# A minibinder interface on 2-dehydropantoate 2-reductase

The target is bacterial 2-dehydropantoate 2-reductase, an enzyme of pantothenate biosynthesis. The site spans a helical surface, the loops around it and a neighbouring patch of strands. The binder has 66 residues and three helices, with helix 3 lying along the helical surface and helix 2 facing the strands.

Target sequence: MRFLVIGAGAMGCLFAARLARAGFEVTLLEKIDPWVEKINDQGIMVEGVSGAYQVKVPAFSGTPPLQPDLVLICVKSYDTEEAAKTLKSWLNREAVVLTLQNGVGNLEILQDVFGKERVLGGVTANGATVLGPGRIRHAGEGDTLIGPAGGDAEKVVSSFRRAGFKTEAVDRVQDLLWGKLIVNVGINALAAITRVKNGRLPHIEGTRILMAQAVEEAVAVAKAKDIRLPYPDPLAKVLEVCQATAGNVASMLQDILNEKMTEISFINGAIVREGEAFGIATPVNRTLTTLVNAIQASYGDRV

Starting binder sequence: MSELVKQYLARYEEISATSKNYEEALDRFMALRSEMRNDPDLTDEEKELLDFATDFFIDDADQRDI

The predicted pose of the binder on its target:
Amino acid sequence: MRFLVIGAGAMGCLFAARLARAGFEVTLLEKIDPWVEKINDQGIMVEGVSGAYQVKVPAFSGTPPLQPDLVLICVKSYDTEEAAKTLKSWLNREAVVLTLQNGVGNLEILQDVFGKERVLGGVTANGATVLGPGRIRHAGEGDTLIGPAGGDAEKVVSSFRRAGFKTEAVDRVQDLLWGKLIVNVGINALAAITRVKNGRLPHIEGTRILMAQAVEEAVAVAKAKDIRLPYPDPLAKVLEVCQATAGNVASMLQDILNEKMTEISFINGAIVREGEAFGIATPVNRTLTTLVNAIQASYGDRV
Amino acid sequence: MSELVKQYLARYEEISATSKNYEEALDRFMALRSEMRNDPDLTDEEKELLDFATDFFIDDADQRDI
């Protein structure tokens, strides 16, 4: 099986290095030319829980000279659509595309571009960090779950197992993604707009009301999509997470404080898009999405 | 929240406060998650909550570039 890995961040390098070390043909695609040059010169260097090693992986910033059997998408969520469109222009029709990216929306973008039958989704609990171009630390091992189950998923699972990843095929990958999504739907945008730590959200009447309404909308969409959530009371789960993370500053609030692009389109925005597909009104999620987008569009106008 | 869950959360907070950079913090978070997942005194529901919390601690540390 020939692999193409898109994005030379921590997870992209981890997957590329371990698959290449297992004897698979692996190519990296990375838009940052100095990173491509470094990887071609020195290969990928891995340290951490899976050992220390170096492996040669050809890297390119443009179209690679060969057709892969499997493409693994490892870019940030906001780069997924551009990567998919670029791949579509030259990728063989038999190639399968896999995303292990967090959040809801990446799988749907890839399915829209390549067709549902060509796209696999999943989650991974492996953790890695970048030490430099082509140099990573494998901080922790964890399960990788890929689906929907079937011939293409089983081939990927077999390859990942040979590379030393604990990997299984699952039927219901969306249940895993939505379980995480609904918790973020209740927290991230409200923290970002009101600029409070997670623990304050349940104790402010306005954020408590909007949290319950945003979660209720997301649950209605999840039900229409035949999602099986891993908890019986979604609002109770969100409140428990607020308490457990009471001292944390939500990642979306940190993005806004640093005047960066947020993931709002892949959190509350995902609820809006999925709600439209099923004819379900999501006015609270739409309002939260619109407000965060307005904040992002107005960093230069701060008073 | 059980006393054991509170003890784990305090350890996650200590990692955030005492790690010198994100690289060290991630190593320590992943090790603590592994310990938590194997703790026979935690219920499955408590492990699920601590998994959610772990993700928030990791994201917080990554964004701050400790």

All structures and binding outcomes here come from a model, and none has been measured. Each variant is made from, and compared with, the working design, meaning the best one up to that point.

## Helix 3 and the target's helical surface

Replacing the binder's E45 with aspartate (E45D, helix 3) has a negative predicted effect. E45 only grazes target K237, and the variant cannot be placed on the target with confidence. Aspartate keeps the charge but has less reach, although so light a contact does little to explain the result.

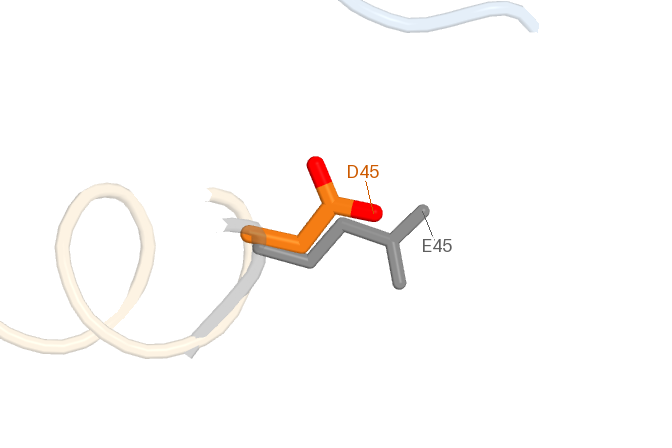
E45D laid onto the earlier design's pose, with the old side chain gray and the new one orange; target residues, blue in close-ups, are too distant to be drawn here. The close-ups each come from a single predicted structure, whose polar contacts are dashed; the text goes by what most predictions agree on, which may be fewer bonds.

A variant combines E23A in helix 2 with F56W in helix 3, and the predicted effect is negative. Binder E23 rests against target T129, L131 and R137 and forms a salt bridge with R137, though it lies near the like charge of target E47. Binder F56 sits in a largely nonpolar patch of target V183, I187, V241 and T245. The variant has no reliable placement. Alanine cannot make the salt bridge and tryptophan may crowd the patch, but their contributions cannot be separated.

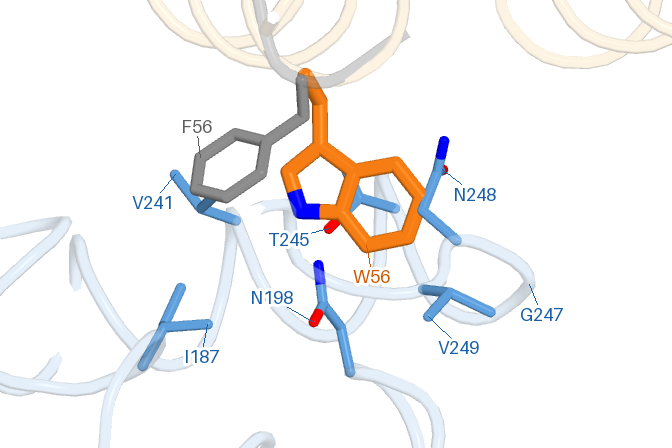
F56W laid onto the earlier design's pose, near target I187, V241, T245 and N248.

For F56V alone, the predicted effect is also negative. The model does not settle on a binding geometry, so there are no new contacts to read. Valine is hydrophobic, but it is probably too short to span the patch as the phenyl ring does, and its branched β-carbon is less suited to a helix.

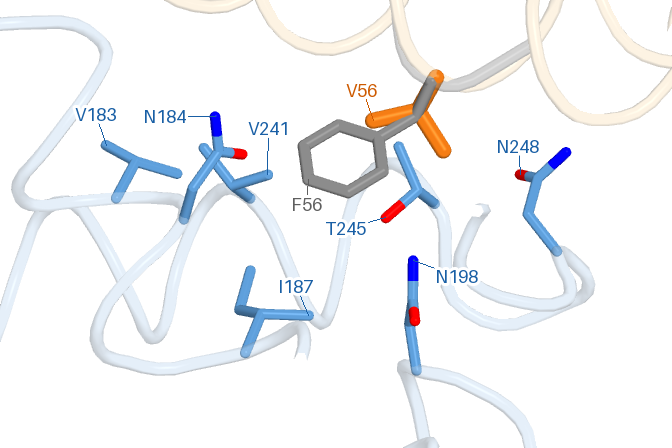
F56V with target V183, I187, V241 and T245 around it.

The replacement F56R gives a negative predicted effect. Arginine is long enough to reach the patch, but it would bring a charge among the target's valine and isoleucine side chains. Burying that charge is probably costly, though the modelled complex is too uncertain to show it.

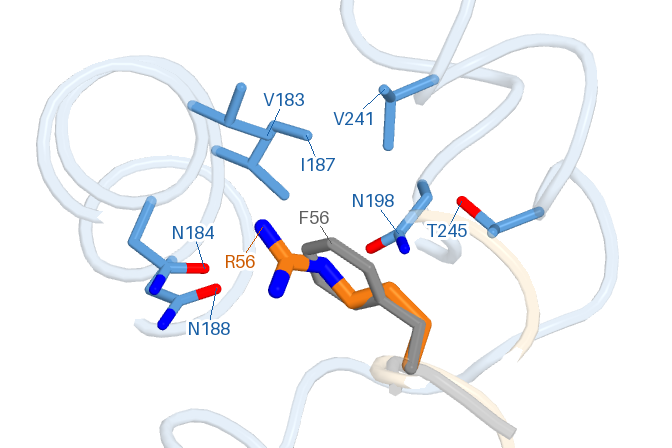
F56R overlaid on the earlier design's pose, beside target V183, N184, I187 and V241.

Together, L49T and Q63G, both in helix 3, have a positive predicted effect. Binder L49 leans on target E240, V241 and A244, whereas T49 hydrogen-bonds to K237 and E240. A small side chain with a hydroxyl may suit this charged rim better than leucine does.

Binder Q63 lies against target S251 and Q254 and hydrogen-bonds to D255, while G63 only brushes Q254 and N258. Binder M30 also loses its contact with target G127. The threonine's hydrogen bonds are a plausible source of the gain, but neither replacement is tested alone. Both enter the working design.

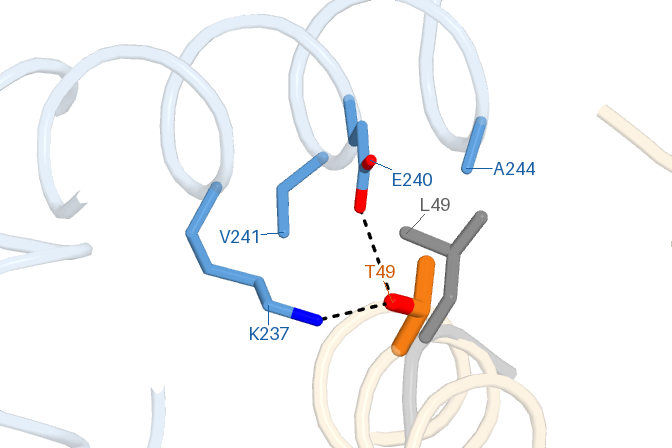
L49T next to target K237, E240, V241 and A244.

With F52Y in helix 3, the predicted effect is strongly negative. Binder F52 is enclosed by target G179, K180, V183, Y231, K237 and V241, and the tyrosine variant has no trustworthy pose. Only a hydroxyl is added, which suggests that this pocket has little tolerance for extra length or a polar tip.

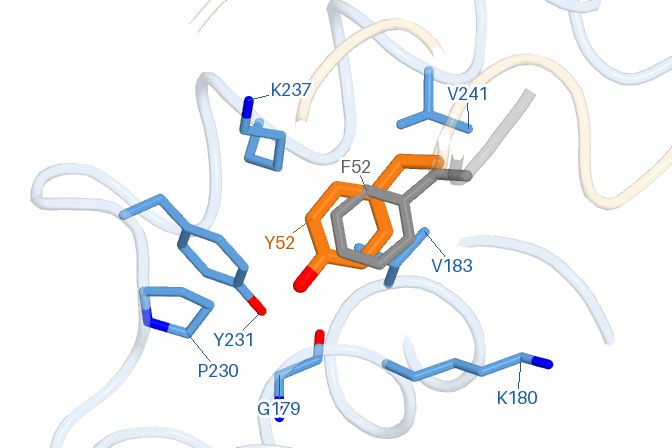
F52Y laid onto the earlier design's pose, among target G179, K180, V183, Y231, K237 and V241.

Lysine at binder position 56 (F56K) has a negative predicted effect. The binder is modelled in a different pose, where K56 has left the V183, I187, V241 and T245 patch to form a salt bridge with target E30 and touch I32 and W35. As with arginine, the original patch seems a poor home for a charge, and the new salt bridge does not make a better design.

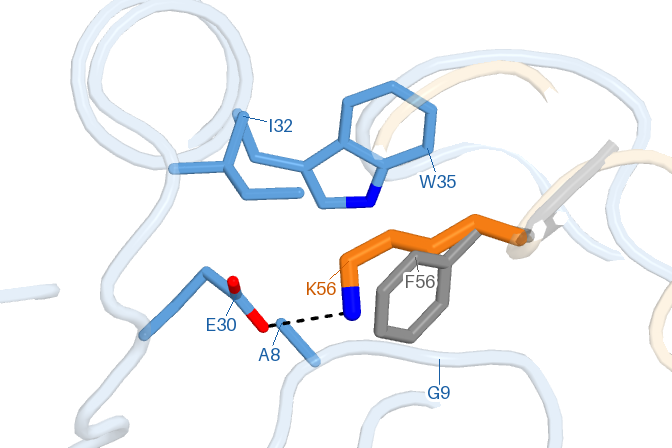
F56K with the old binder laid onto the new pose, near target E30, I32 and W35.

The predicted effect of F52K is likewise negative. The pose changes again, and K52 touches target I32 instead of filling the pocket by G179 and Y231. Taken with the tyrosine result, this suggests that the pocket prefers a wholly nonpolar ring.

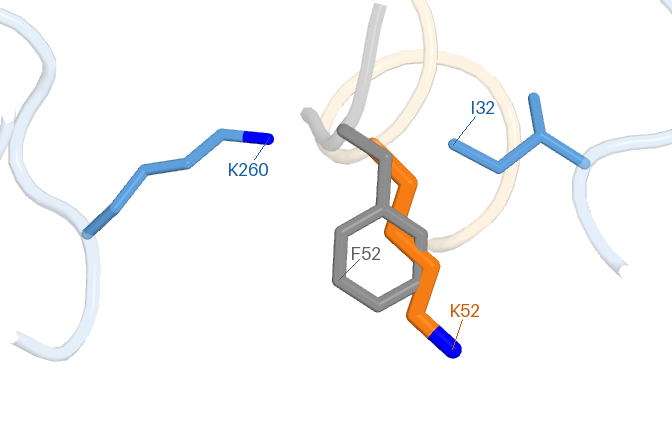
F52K with the old binder laid onto the new pose, showing target I32 and K260.

## The strand patch and the binder's ends

Pairing L26I in helix 2 with E45I in helix 3 produces a large negative predicted effect. In the working design, L26 lies on target strand residues A128, T129 and A139, and E45 is close to the like charge of target E240. No dependable complex emerges for the variant. Isoleucine at 26 may fit the strands less well, and β-branching may weaken either helix. Any relief from charge repulsion at 45 is not enough, and the loss cannot be assigned to one replacement.

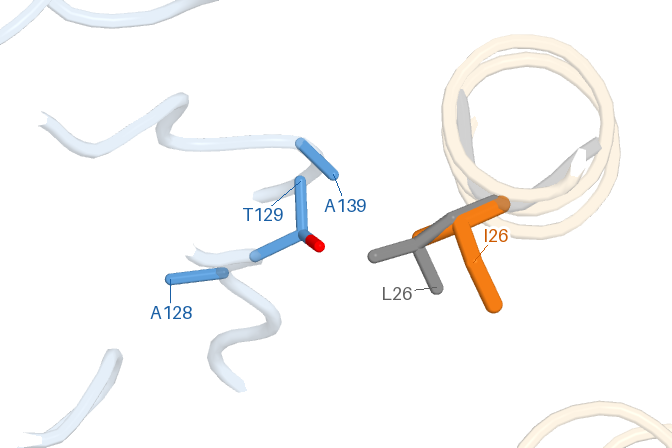
L26I overlaid on the earlier design's pose, facing target A128, T129 and A139.

At the binder's N-terminus, M1H has a strongly negative predicted effect. M1 sits in a loop against target Q243, and with histidine the binder's placement becomes uncertain. A flexible methionine may settle on this surface more easily than a polar ring, but the contact does not explain a loss this large.

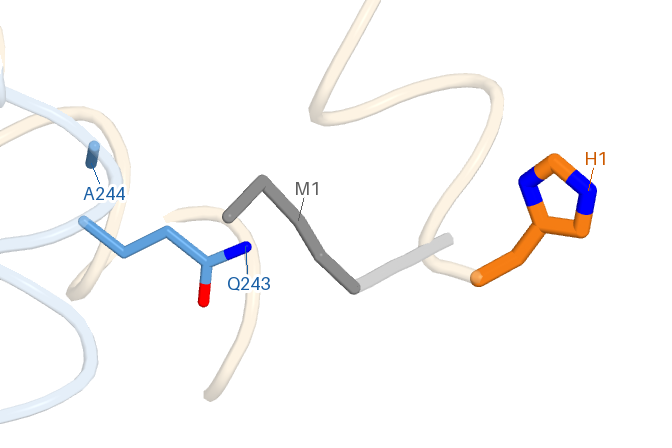
M1H laid onto the earlier design's pose, beside target Q243 and A244.

For D62E, late in helix 3, the predicted effect is strongly positive. Neither side chain makes a lasting contact with the target, so contacts do not account for the gain. Glutamate generally favors helices more than aspartate and may steady this end of the binder. E62 is carried forward in the working design.

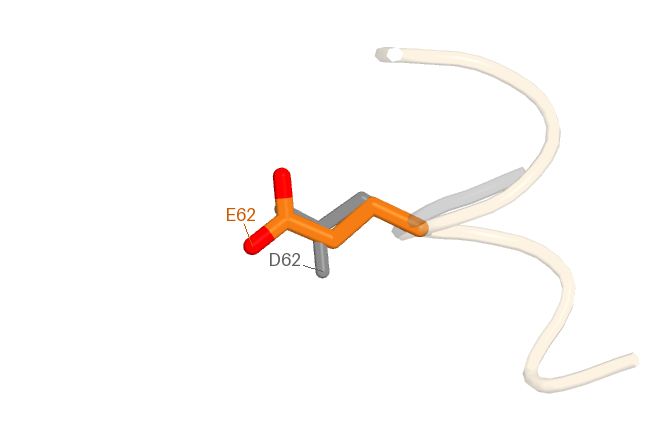
D62E, with no target residue near enough to be drawn.

Two positions along, R64Y has a large negative predicted effect. In the working design, R64 makes only glancing contact with target Q254. The variant adopts another pose, with Y64 against target K180, V183 and V241 and hydrogen-bonded to N184. Binder F52 and F56 cover much of that surface in the working design, so the added ring may encourage a competing, poorer arrangement.

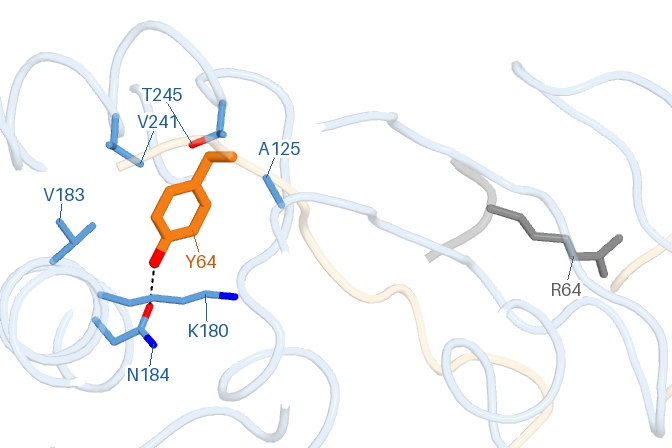
R64Y with the old binder laid onto the new pose, near target K180, V183, N184 and V241.

## The nonpolar patch and its rim

When leucine replaces binder F56 (F56L), the predicted effect is strongly negative. L56 still touches target T245 and makes a backbone hydrogen bond to N248, but it no longer reaches V183, I187 or V241. Binder F57 picks up a contact with target T245, while binder D60 loses its hydrogen bond to N248. As valine also suggests, hydrophobicity alone seems insufficient, and the patch appears to need the size and flat shape of phenylalanine.

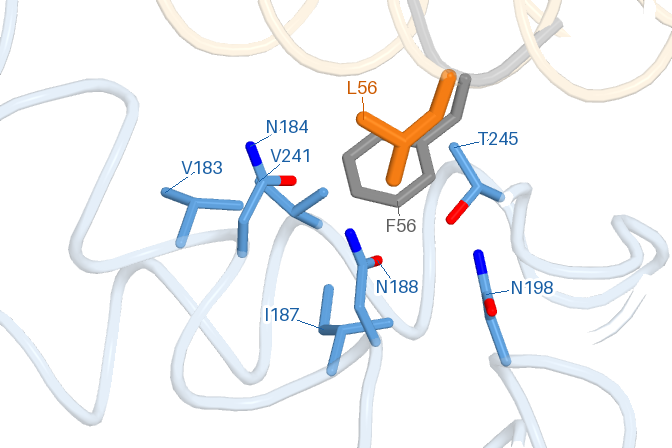
F56L shown with target V183, I187, V241 and T245.

The replacement E48I in helix 3 has a large positive predicted effect. Binder E48 touches target P230 and forms a salt bridge with K237, and I48 keeps only the proline contact. A nonpolar side chain may be a better partner for that ring.

Elsewhere, binder E45 gains a backbone hydrogen bond to target K237 and is no longer close to E240. Binder G63 gains a backbone hydrogen bond to target Q254, binder M1 reaches target A244, and binder D60 loses its packing against target V249. These adjustments may share in the gain. I48 joins the working design.

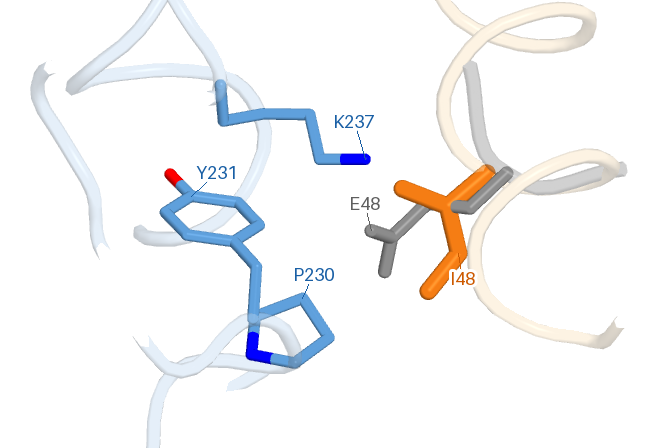
E48I beside target P230, Y231 and K237.

## The whole interface

The best design of the series carries E48I, L49T, D62E and Q63G. Relative to the start, their combined predicted effect is strongly positive, and the interface is modelled with confidence.

Final binder sequence: MSELVKQYLARYEEISATSKNYEEALDRFMALRSEMRNDPDLTDEEKITLDFATDFFIDDAEGRDI

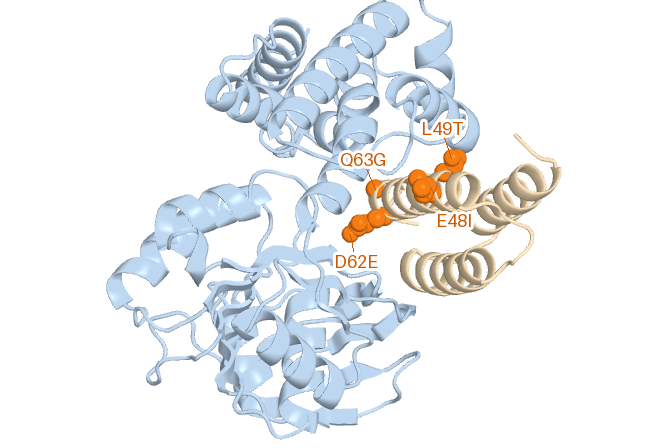
The final complex, with the target pale blue, the binder pale orange and side chains that differ from the start as orange spheres.

The predictions favor a binder anchored by two phenylalanines on helix 3: F52 in the pocket around target G179, V183 and Y231, and F56 against target I187, V241 and T245. At the rim they favor a nonpolar I48 by target P230, and a small, polar T49 by target K237 and E240, the latter tested only alongside G63. Glutamate is preferred to aspartate at binder position 62, despite lacking a steady target contact.

Polar links surround this core in the model. Binder D27, E45 and D55 form salt bridges with target R137, K237 and K180 respectively, and binder D60 hydrogen-bonds to target N248, V249 and Q254. Binder L26 and M30 cover the strand patch. D27, M30, D55 and D60 are never varied, so their roles rest on the modelled structure alone.

The predictions disfavor tyrosine or lysine at binder position 52, smaller aliphatic or positively charged side chains at 56, histidine at 1, aspartate at 45 and tyrosine at 64. They also disfavor E23A with F56W and L26I with E45I, though these are tested only as pairs.